The target is an anti-sigma factor antagonist from Gammaproteobacteria.

Target sequence: MSLEISVIQQSDEALGLKLDGSVDSDTAPELEAMLDDMVHPSVTYLALNMSGVSFISSAGLRVVFKMLKQMKARDGQLMVTEMNPGVEKVFEVVKLMPDLSVFGSSEEMDEYLTSLQKQQNS

Starting nanobody, numbered sequentially along the chain: ELQLVESGGGLVQAGGSLTVSCAASGFTSGRHFSHWSRQAPGKERELVATILSNGRTKYADTVKGRFTISRDNAKNTLYLQMNSLKPEDTAMYYCARVVIGSIVRRYWGQGTQVTVSG

Modelled complex:
């Protein structure tokens, strides 16, 4: 399986990514390495557009838990949007949903990220 | 033309050492990280060692303490030093480069075979 990643937005405080494909045992270790590379110490808001994510395995869930713990330790947020019903159900079953900042659409999430940049710059 | 070419594989006795290398060509300068992965027949591919863009290294538990990833930026070459080799390290070894831009792109080499007898 493959996973393609796009950078939606990047600032000192926030990193926004779009994920396309499958987050499984083949792709999750590389996704973790990519996040380790890109999430520098100043990042407290990590946003994931999951509209292209067809499947997430236990290996993928561990990466999400790791990032959630990291953002919480920095008094920040892990934000998600555009989950398909299957992925959303998995997140509900493993009790991730209460700890996530879930947006109804990618537009709402992008607006929130932009507002964080304006606060940072003003 | 973007290429990753592994070399240095071969047959080695258990307990021995081997270094494989990966020469990169055609890549423009830019932020990237690299890793070595391996696949034995009938098994899933395993990421064994990573070197991040800032030089930090990470290893799978199965190889930690025995394998060392390194790079020579002047030669655009990635290395994997494998010590204390075991029969279960027998696999095809692939290098990969993950280029970080507005789209994150992954490139793979063709692989080099490492066979540990013993």
């Amino acid at each position: 399986m493959s996973l393609e990643i796009s950078v939606i937005q990047q600032s000192d405080e926030a990193l926004g990514l779009k994920l396309d494909g499958s987050v499984d045992s083949d792709t999750a270790p590389e996704l973790e390495a990519m996040l380790d590379d890109m999430v520098h110490p100043s990042v407290t808001y990590l946003a994931l557009n999951m509209s292209g994510v067809s499947f997430i395995s236990s290996a993928g869930l561990r990466v999400v838990f790791k990032m959630l713990k990291q953002m919480k330790a920095r008094d920040g947020q892990l934000m998600v949007t555009e989950m398909n019903p299957g992925v959303e159900k998995v997140f509900e079953v493993v009790k991730l949903m209460p700890d996530l900042s879930v947006f109804g659409s990618s537009e709402e999430m992008d607006e929130y990220l932009t507002s964080l940049q304006k606060q940072q710059n003003s | 033309e973007l290429q990753l070419v592994e070399s240095g594989g071969g047959l080695v006795q258990a307990g021995g050492s081997l270094t494989v290398s990966c020469a990169a060509s055609g890549f423009t300068s830019g932020r990237h990280f690299s890793h070595w992965s391996r696949q034995a027949p009938g098994k899933e591919r395993e990421l064994v060692a990573t070197i991040l863009s800032n030089g930090r290294t990470k290893y799978a538990d199965t190889v930690k303490g025995r394998f060392t990833i390194s790079r020579d930026n002047a030669k655009n070459t990635l290395y994997l030093q494998m010590n204390s080799l075991k029969p279960e390290d027998t696999a095809m070894y692939y290098c990969a480069r993950v280029v970080i831009g507005s789209i994150v792109r992954r490139y793979w080499g063709q692989g080099t075979q490492v066979t540990v007898s013993g």

Every structure here is a prediction, and every binding outcome is inferred from those structures rather than measured.

The first round swaps R to H at position 31, in the binder's CDR1. The arginine forms a salt bridge with target D37 and a hydrogen bond to its backbone. The swap is predicted to improve binding, and H31 enters the running best. Histidine simply hydrogen-bonds to D37, so the contacts alone do not explain the gain, though a shorter, less flexible side chain may be easier to seat here.

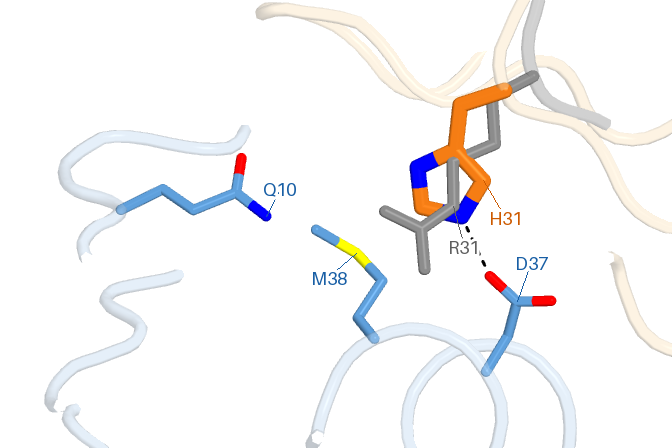
R to H at position 31, with the old side chain in gray, the new one in orange, and target Q10, D37 and M38 in blue. Throughout, dashed lines are the polar contacts of just the one model drawn; the discussion ignores those that don't recur across predictions.

Round two changes L to D at position 52, in CDR2, where leucine rests against target D36 and D37. The modelled interface deteriorates sharply, and leucine stays. No reliable pose emerges, plausibly because the swap removes a nonpolar surface and puts a negative charge beside two others.

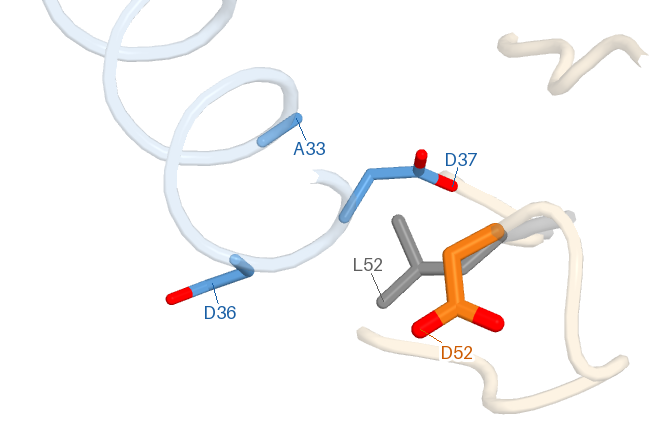
L to D at position 52, with the variant laid onto the earlier pose beside target A33, D36 and D37.

Round three tries V to A at position 104, in CDR3. The valine pairs its backbone with that of I5, on a target strand, and also packs against that residue. This is predicted to be strongly deleterious and is set aside. The variant cannot be placed with confidence. Alanine offers the same backbone groups, which suggests that the pairing needs support from valine's branched side chain.

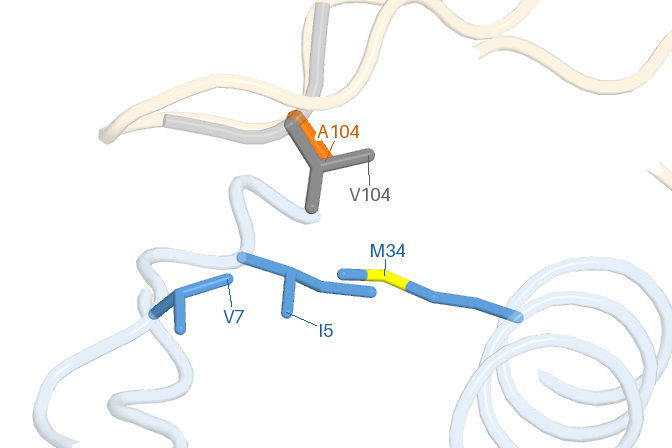
V to A at position 104, near target I5, V7 and M34.

Next door, round four swaps I to R at position 103, where isoleucine only grazes target I5 and S6. The modelled interaction gets stronger, and R103 is carried forward. Arginine brushes the same residues just as lightly, leaving the cause unclear. Its positive charge may suit a strand that also carries target E4.

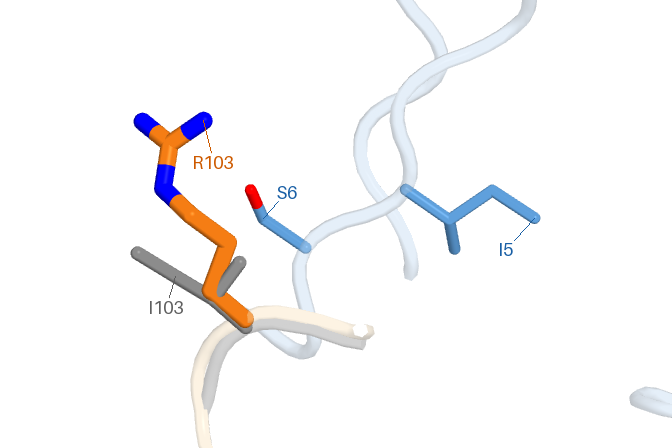
I to R at position 103, beside target I5 and S6.

Round five changes V to K at position 104, replacing the valine that pairs with and lies against target I5. The swap is predicted to impair binding severely, so valine remains. Lysine finds no lasting contact, and the pose shifts: binder E44 loses its hydrogen bond to target S25, while binder K58 and V98 stop packing against target D36 and E30, respectively. A long, charged side chain probably fits poorly in this nonpolar spot.

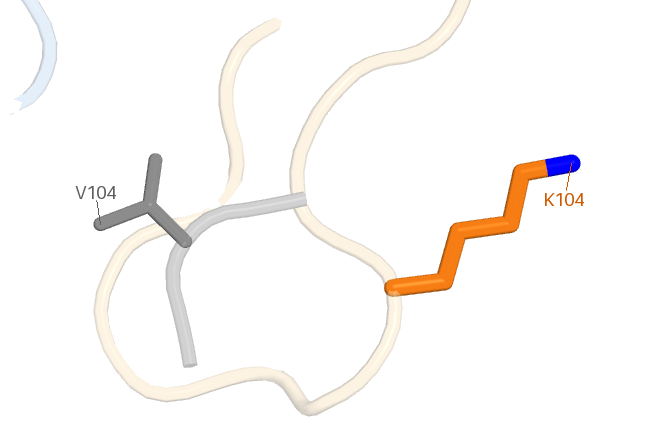
V to K at position 104, with the old binder laid onto the new pose and no target residue close enough to draw.

Round six combines L to Y at position 52 with S to D at position 102. The leucine lies against target D36 and D37, and the serine, in CDR3, shares a backbone hydrogen bond with target V7. The modelled interaction becomes much weaker, and neither swap is kept. With no dependable pose, the cause could be tyrosine's bulk, aspartate's charge and low preference for strands, or both.

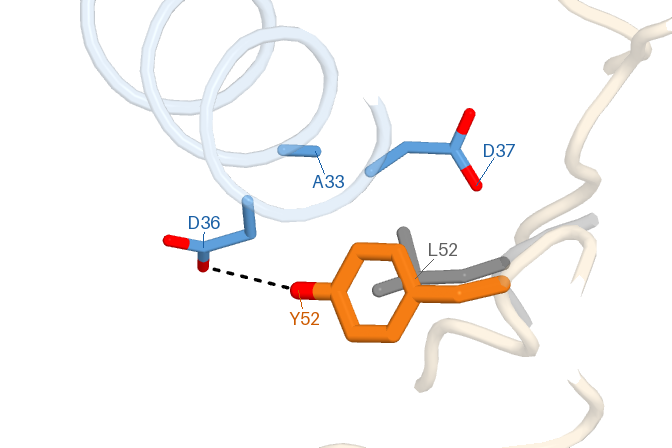
L to Y at position 52, with target A33, D36 and D37.

Round seven pairs H to Y at position 32, in CDR1, with N to D at position 54, in CDR2. The histidine has no stable contact with the target, and the asparagine just skims target D37. Together the swaps are predicted to be beneficial, and both join the running best. Neither new residue touches more than its predecessor, but binder R56 gains a hydrogen bond to the backbone of target D36. The effect may be indirect, through loop conformation, and cannot be assigned to either swap alone.

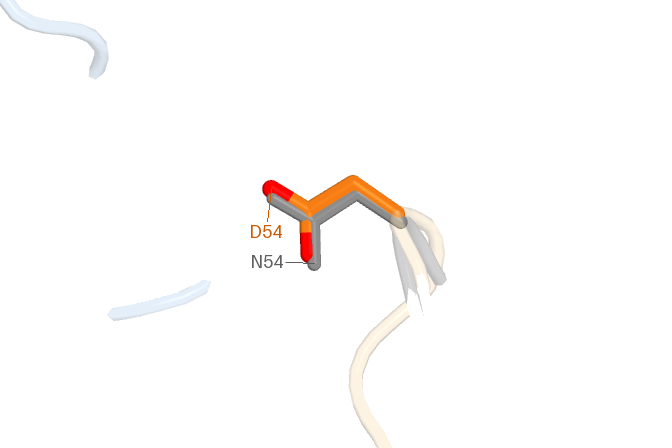
N to D at position 54, with no target residue near enough to be shown.

Round eight reverts H to R at position 31, where histidine hydrogen-bonds to target D37. The modelled interface deteriorates, and H31 is retained. Arginine recovers its salt bridge and backbone hydrogen bond with D37, and binder I100 now leans on that residue too, but binder V104 loses its packing against target M34. The result agrees with round one and suggests that a salt bridge here need not repay the adjustments around it.

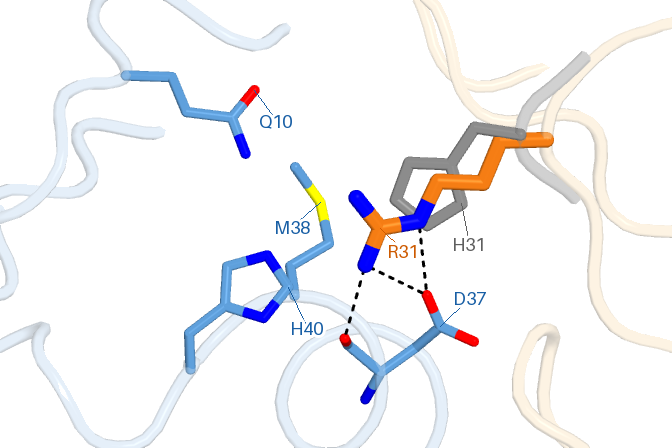
H to R at position 31, among target Q10, D37, M38 and H40.

Round nine swaps S to I at position 53, in CDR2. The serine hydrogen-bonds to target D37 through both backbone and side chain. Predicted binding is greatly impaired, and the swap is dropped. No trustworthy pose remains. Isoleucine has no hydroxyl to offer the carboxylate, and its bulk may also obstruct the backbone bond.

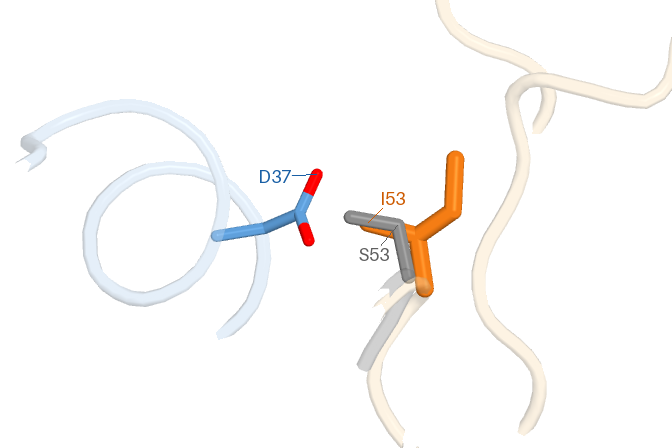
S to I at position 53, next to target D37.

Round ten brings F to I at position 33 and H to R at position 35, both in CDR1. The phenylalanine spreads across E30, A33, M34 and D37 on a target helix, while the histidine hydrogen-bonds to target E30. The pair is predicted to be highly deleterious, leaving the running best unchanged. The binder has no convincing placement. Isoleucine may cover too little of the helix, or arginine may be too long for the site, but the effects are not separated.

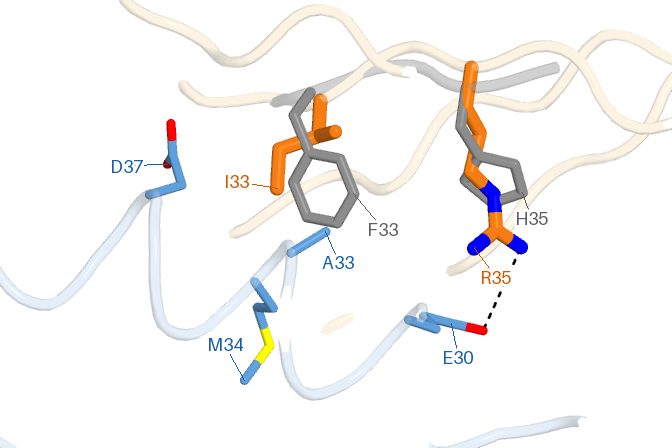
F to I at position 33 and H to R at position 35, with target E30, A33, M34 and D37.

Round eleven tests H to Y at position 35 with L to I at position 52. In the running best, the histidine bonds to target E30, and the leucine touches target A33, D36 and D37. The modelled interaction gets weaker, so both are discarded. Y35 keeps a hydrogen bond to E30 and packs against it, whereas I52 no longer reaches A33. Binder H31 gains packing against target D37, and binder K58 trades its packing against target D36 for a salt bridge with target E32. Isoleucine's different branching may fit the helix less well, although the tyrosine could equally be responsible.

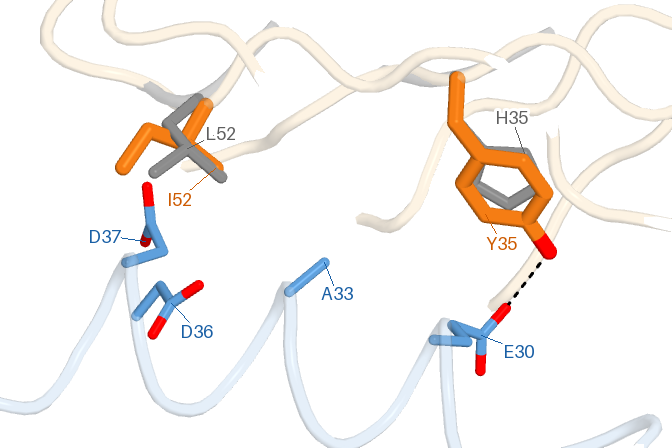
L to I at position 52 and H to Y at position 35, with target E30, A33, D36 and D37.

Round twelve joins F to K at position 33 with G to H at position 101, in CDR3. The phenylalanine covers target E30, A33, M34 and D37, and the glycine scarcely meets target V7. The modelled interface deteriorates badly, and neither swap goes forward. No pose is credible. Losing the aromatic ring is a likely cause, even with acidic partners available for lysine, but histidine could also strain a loop that relies on glycine's flexibility.

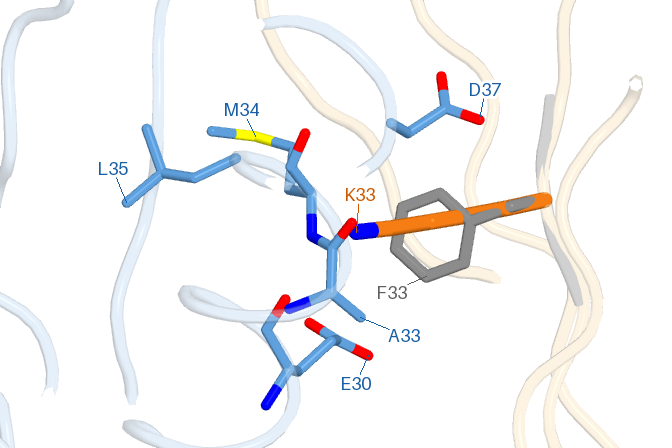
F to K at position 33, with the variant laid onto the earlier pose beside target E30, A33, M34, L35 and D37.

Round thirteen changes D to R at position 54, where aspartate makes only glancing contact with target D37. This is predicted to impair binding, and D54 stays. Arginine merely brushes target D37 and H40, and the hydrogen bond from binder R56 to the backbone of target D36 disappears. That bond arrived in round seven, so D54 may help position R56, whereas another arginine would repel it.

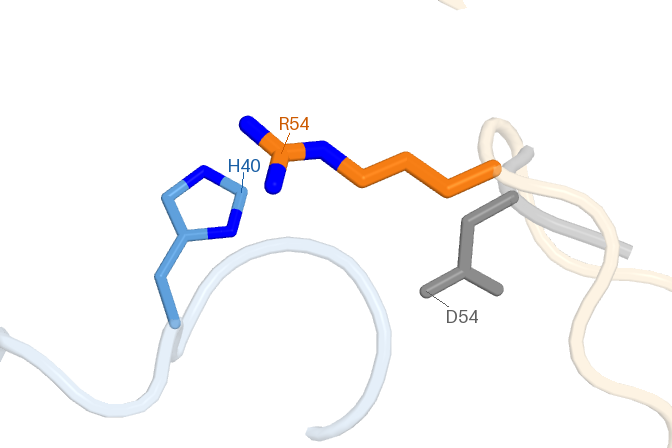
D to R at position 54, near target H40.

Round fourteen tries L to H at position 52, replacing the leucine that sits against target A33, D36 and D37. The swap is predicted to be deleterious and is not adopted. Histidine keeps those contacts and adds a hydrogen bond to D37, yet binder L47, K58 and V104 lose their packing against target E30, D36 and M34, respectively. The local gain appears to come at the expense of the wider fit.

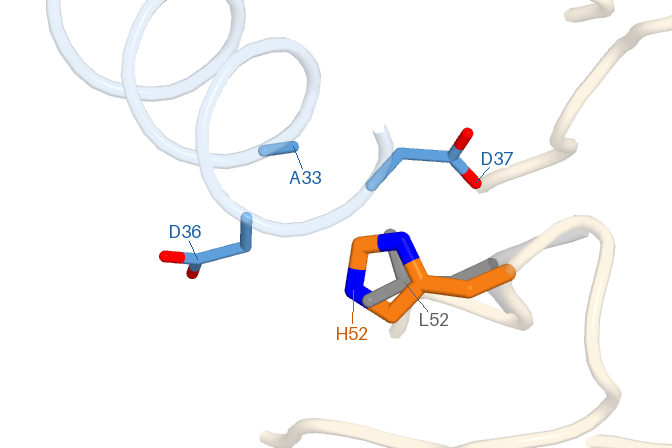
L to H at position 52, beside target A33, D36 and D37.

Round fifteen repeats V to A at position 104 on the present running best, where valine pairs with the backbone of target I5 and packs against I5 and M34. The modelled interaction weakens, though less drastically than in round three, and valine is kept. Alanine preserves the backbone bond and the M34 contact but loses the packing against I5. The swaps adopted since round three may help hold the pose without making up for that loss.

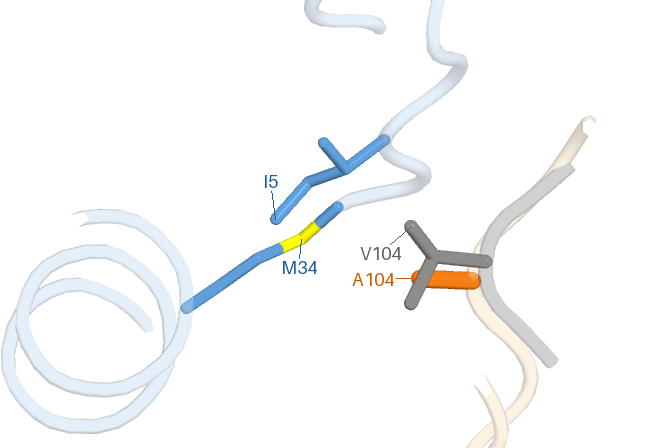
V to A at position 104, with target I5 and M34.

Round sixteen couples L to Y at position 52 with S to G at position 102. The leucine contacts target A33, D36 and D37, and the serine pairs with the backbone of target V7. Predicted binding is heavily impaired, and the running best stands. Both new residues preserve those contacts, but binder L47 and K58 no longer pack against target E30 and D36. These modest changes do not fully explain so large a decline. Tyrosine may nudge the helix away, or glycine may loosen CDR3.

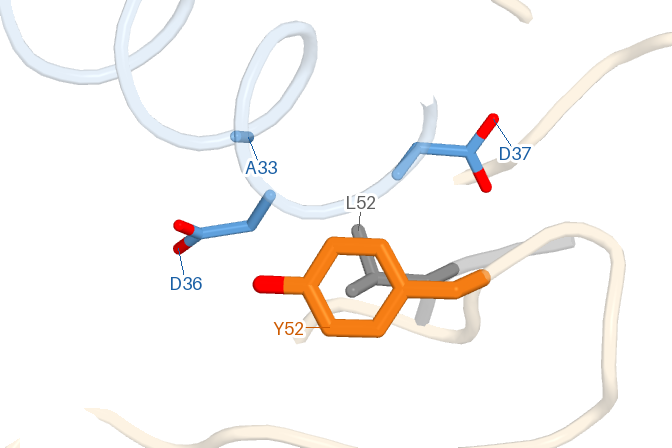
L to Y at position 52, against target A33, D36 and D37.

The overall best is the design from round seven, carrying H31, Y32, D54 and R103. It is predicted to bind far better than the start, and its interface is modelled with confidence.

Final sequence: ELQLVESGGGLVQAGGSLTVSCAASGFTSGHYFSHWSRQAPGKERELVATILSDGRTKYADTVKGRFTISRDNAKNTLYLQMNSLKPEDTAMYYCARVVIGSRVRRYWGQGTQVTVSG

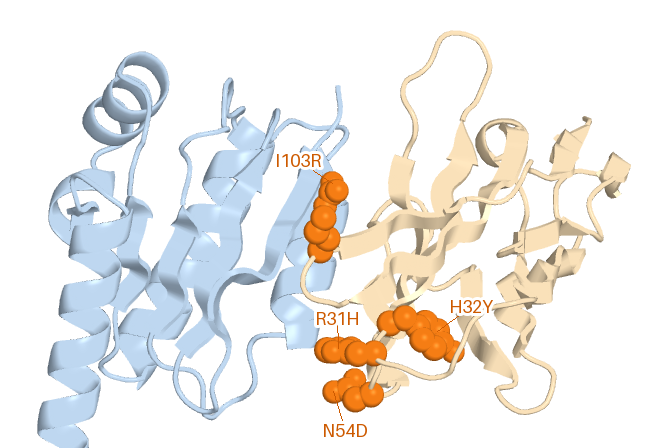
The whole final complex, with the target in pale blue, the binder in pale orange, and side chains that differ from the start as orange spheres.

The predictions favor a binder that grips the target's acidic helix while pairing with its N-terminal strand. On the helix, they favor leucine at binder position 52 and apparently an aromatic ring at 33, although F33 is only ever replaced alongside another residue. Compact hydrogen-bonding side chains suit the carboxylates: binder H31 and S53 meet target D37, and binder H35 meets target E30. Binder K58 and R106 form salt bridges with target D36 and E30, while an aspartate at binder position 54 seems to support the neighboring R56.

Along the strand, the predictions favor backbone pairing from binder S102 and V104 to target V7 and I5. Position 103 is better served by arginine, which forms a salt bridge with target E4 in the final model, and position 104 by a branched, nonpolar valine that reaches both target I5 and M34. They disfavor shrinking or charging position 104, putting acidic or ring-bearing side chains at 52, and replacing the hydroxyl at 53 with nonpolar bulk. Nor do they reward positive charge everywhere on this acidic surface: histidine is preferred to arginine at position 31, and aspartate to arginine at 54.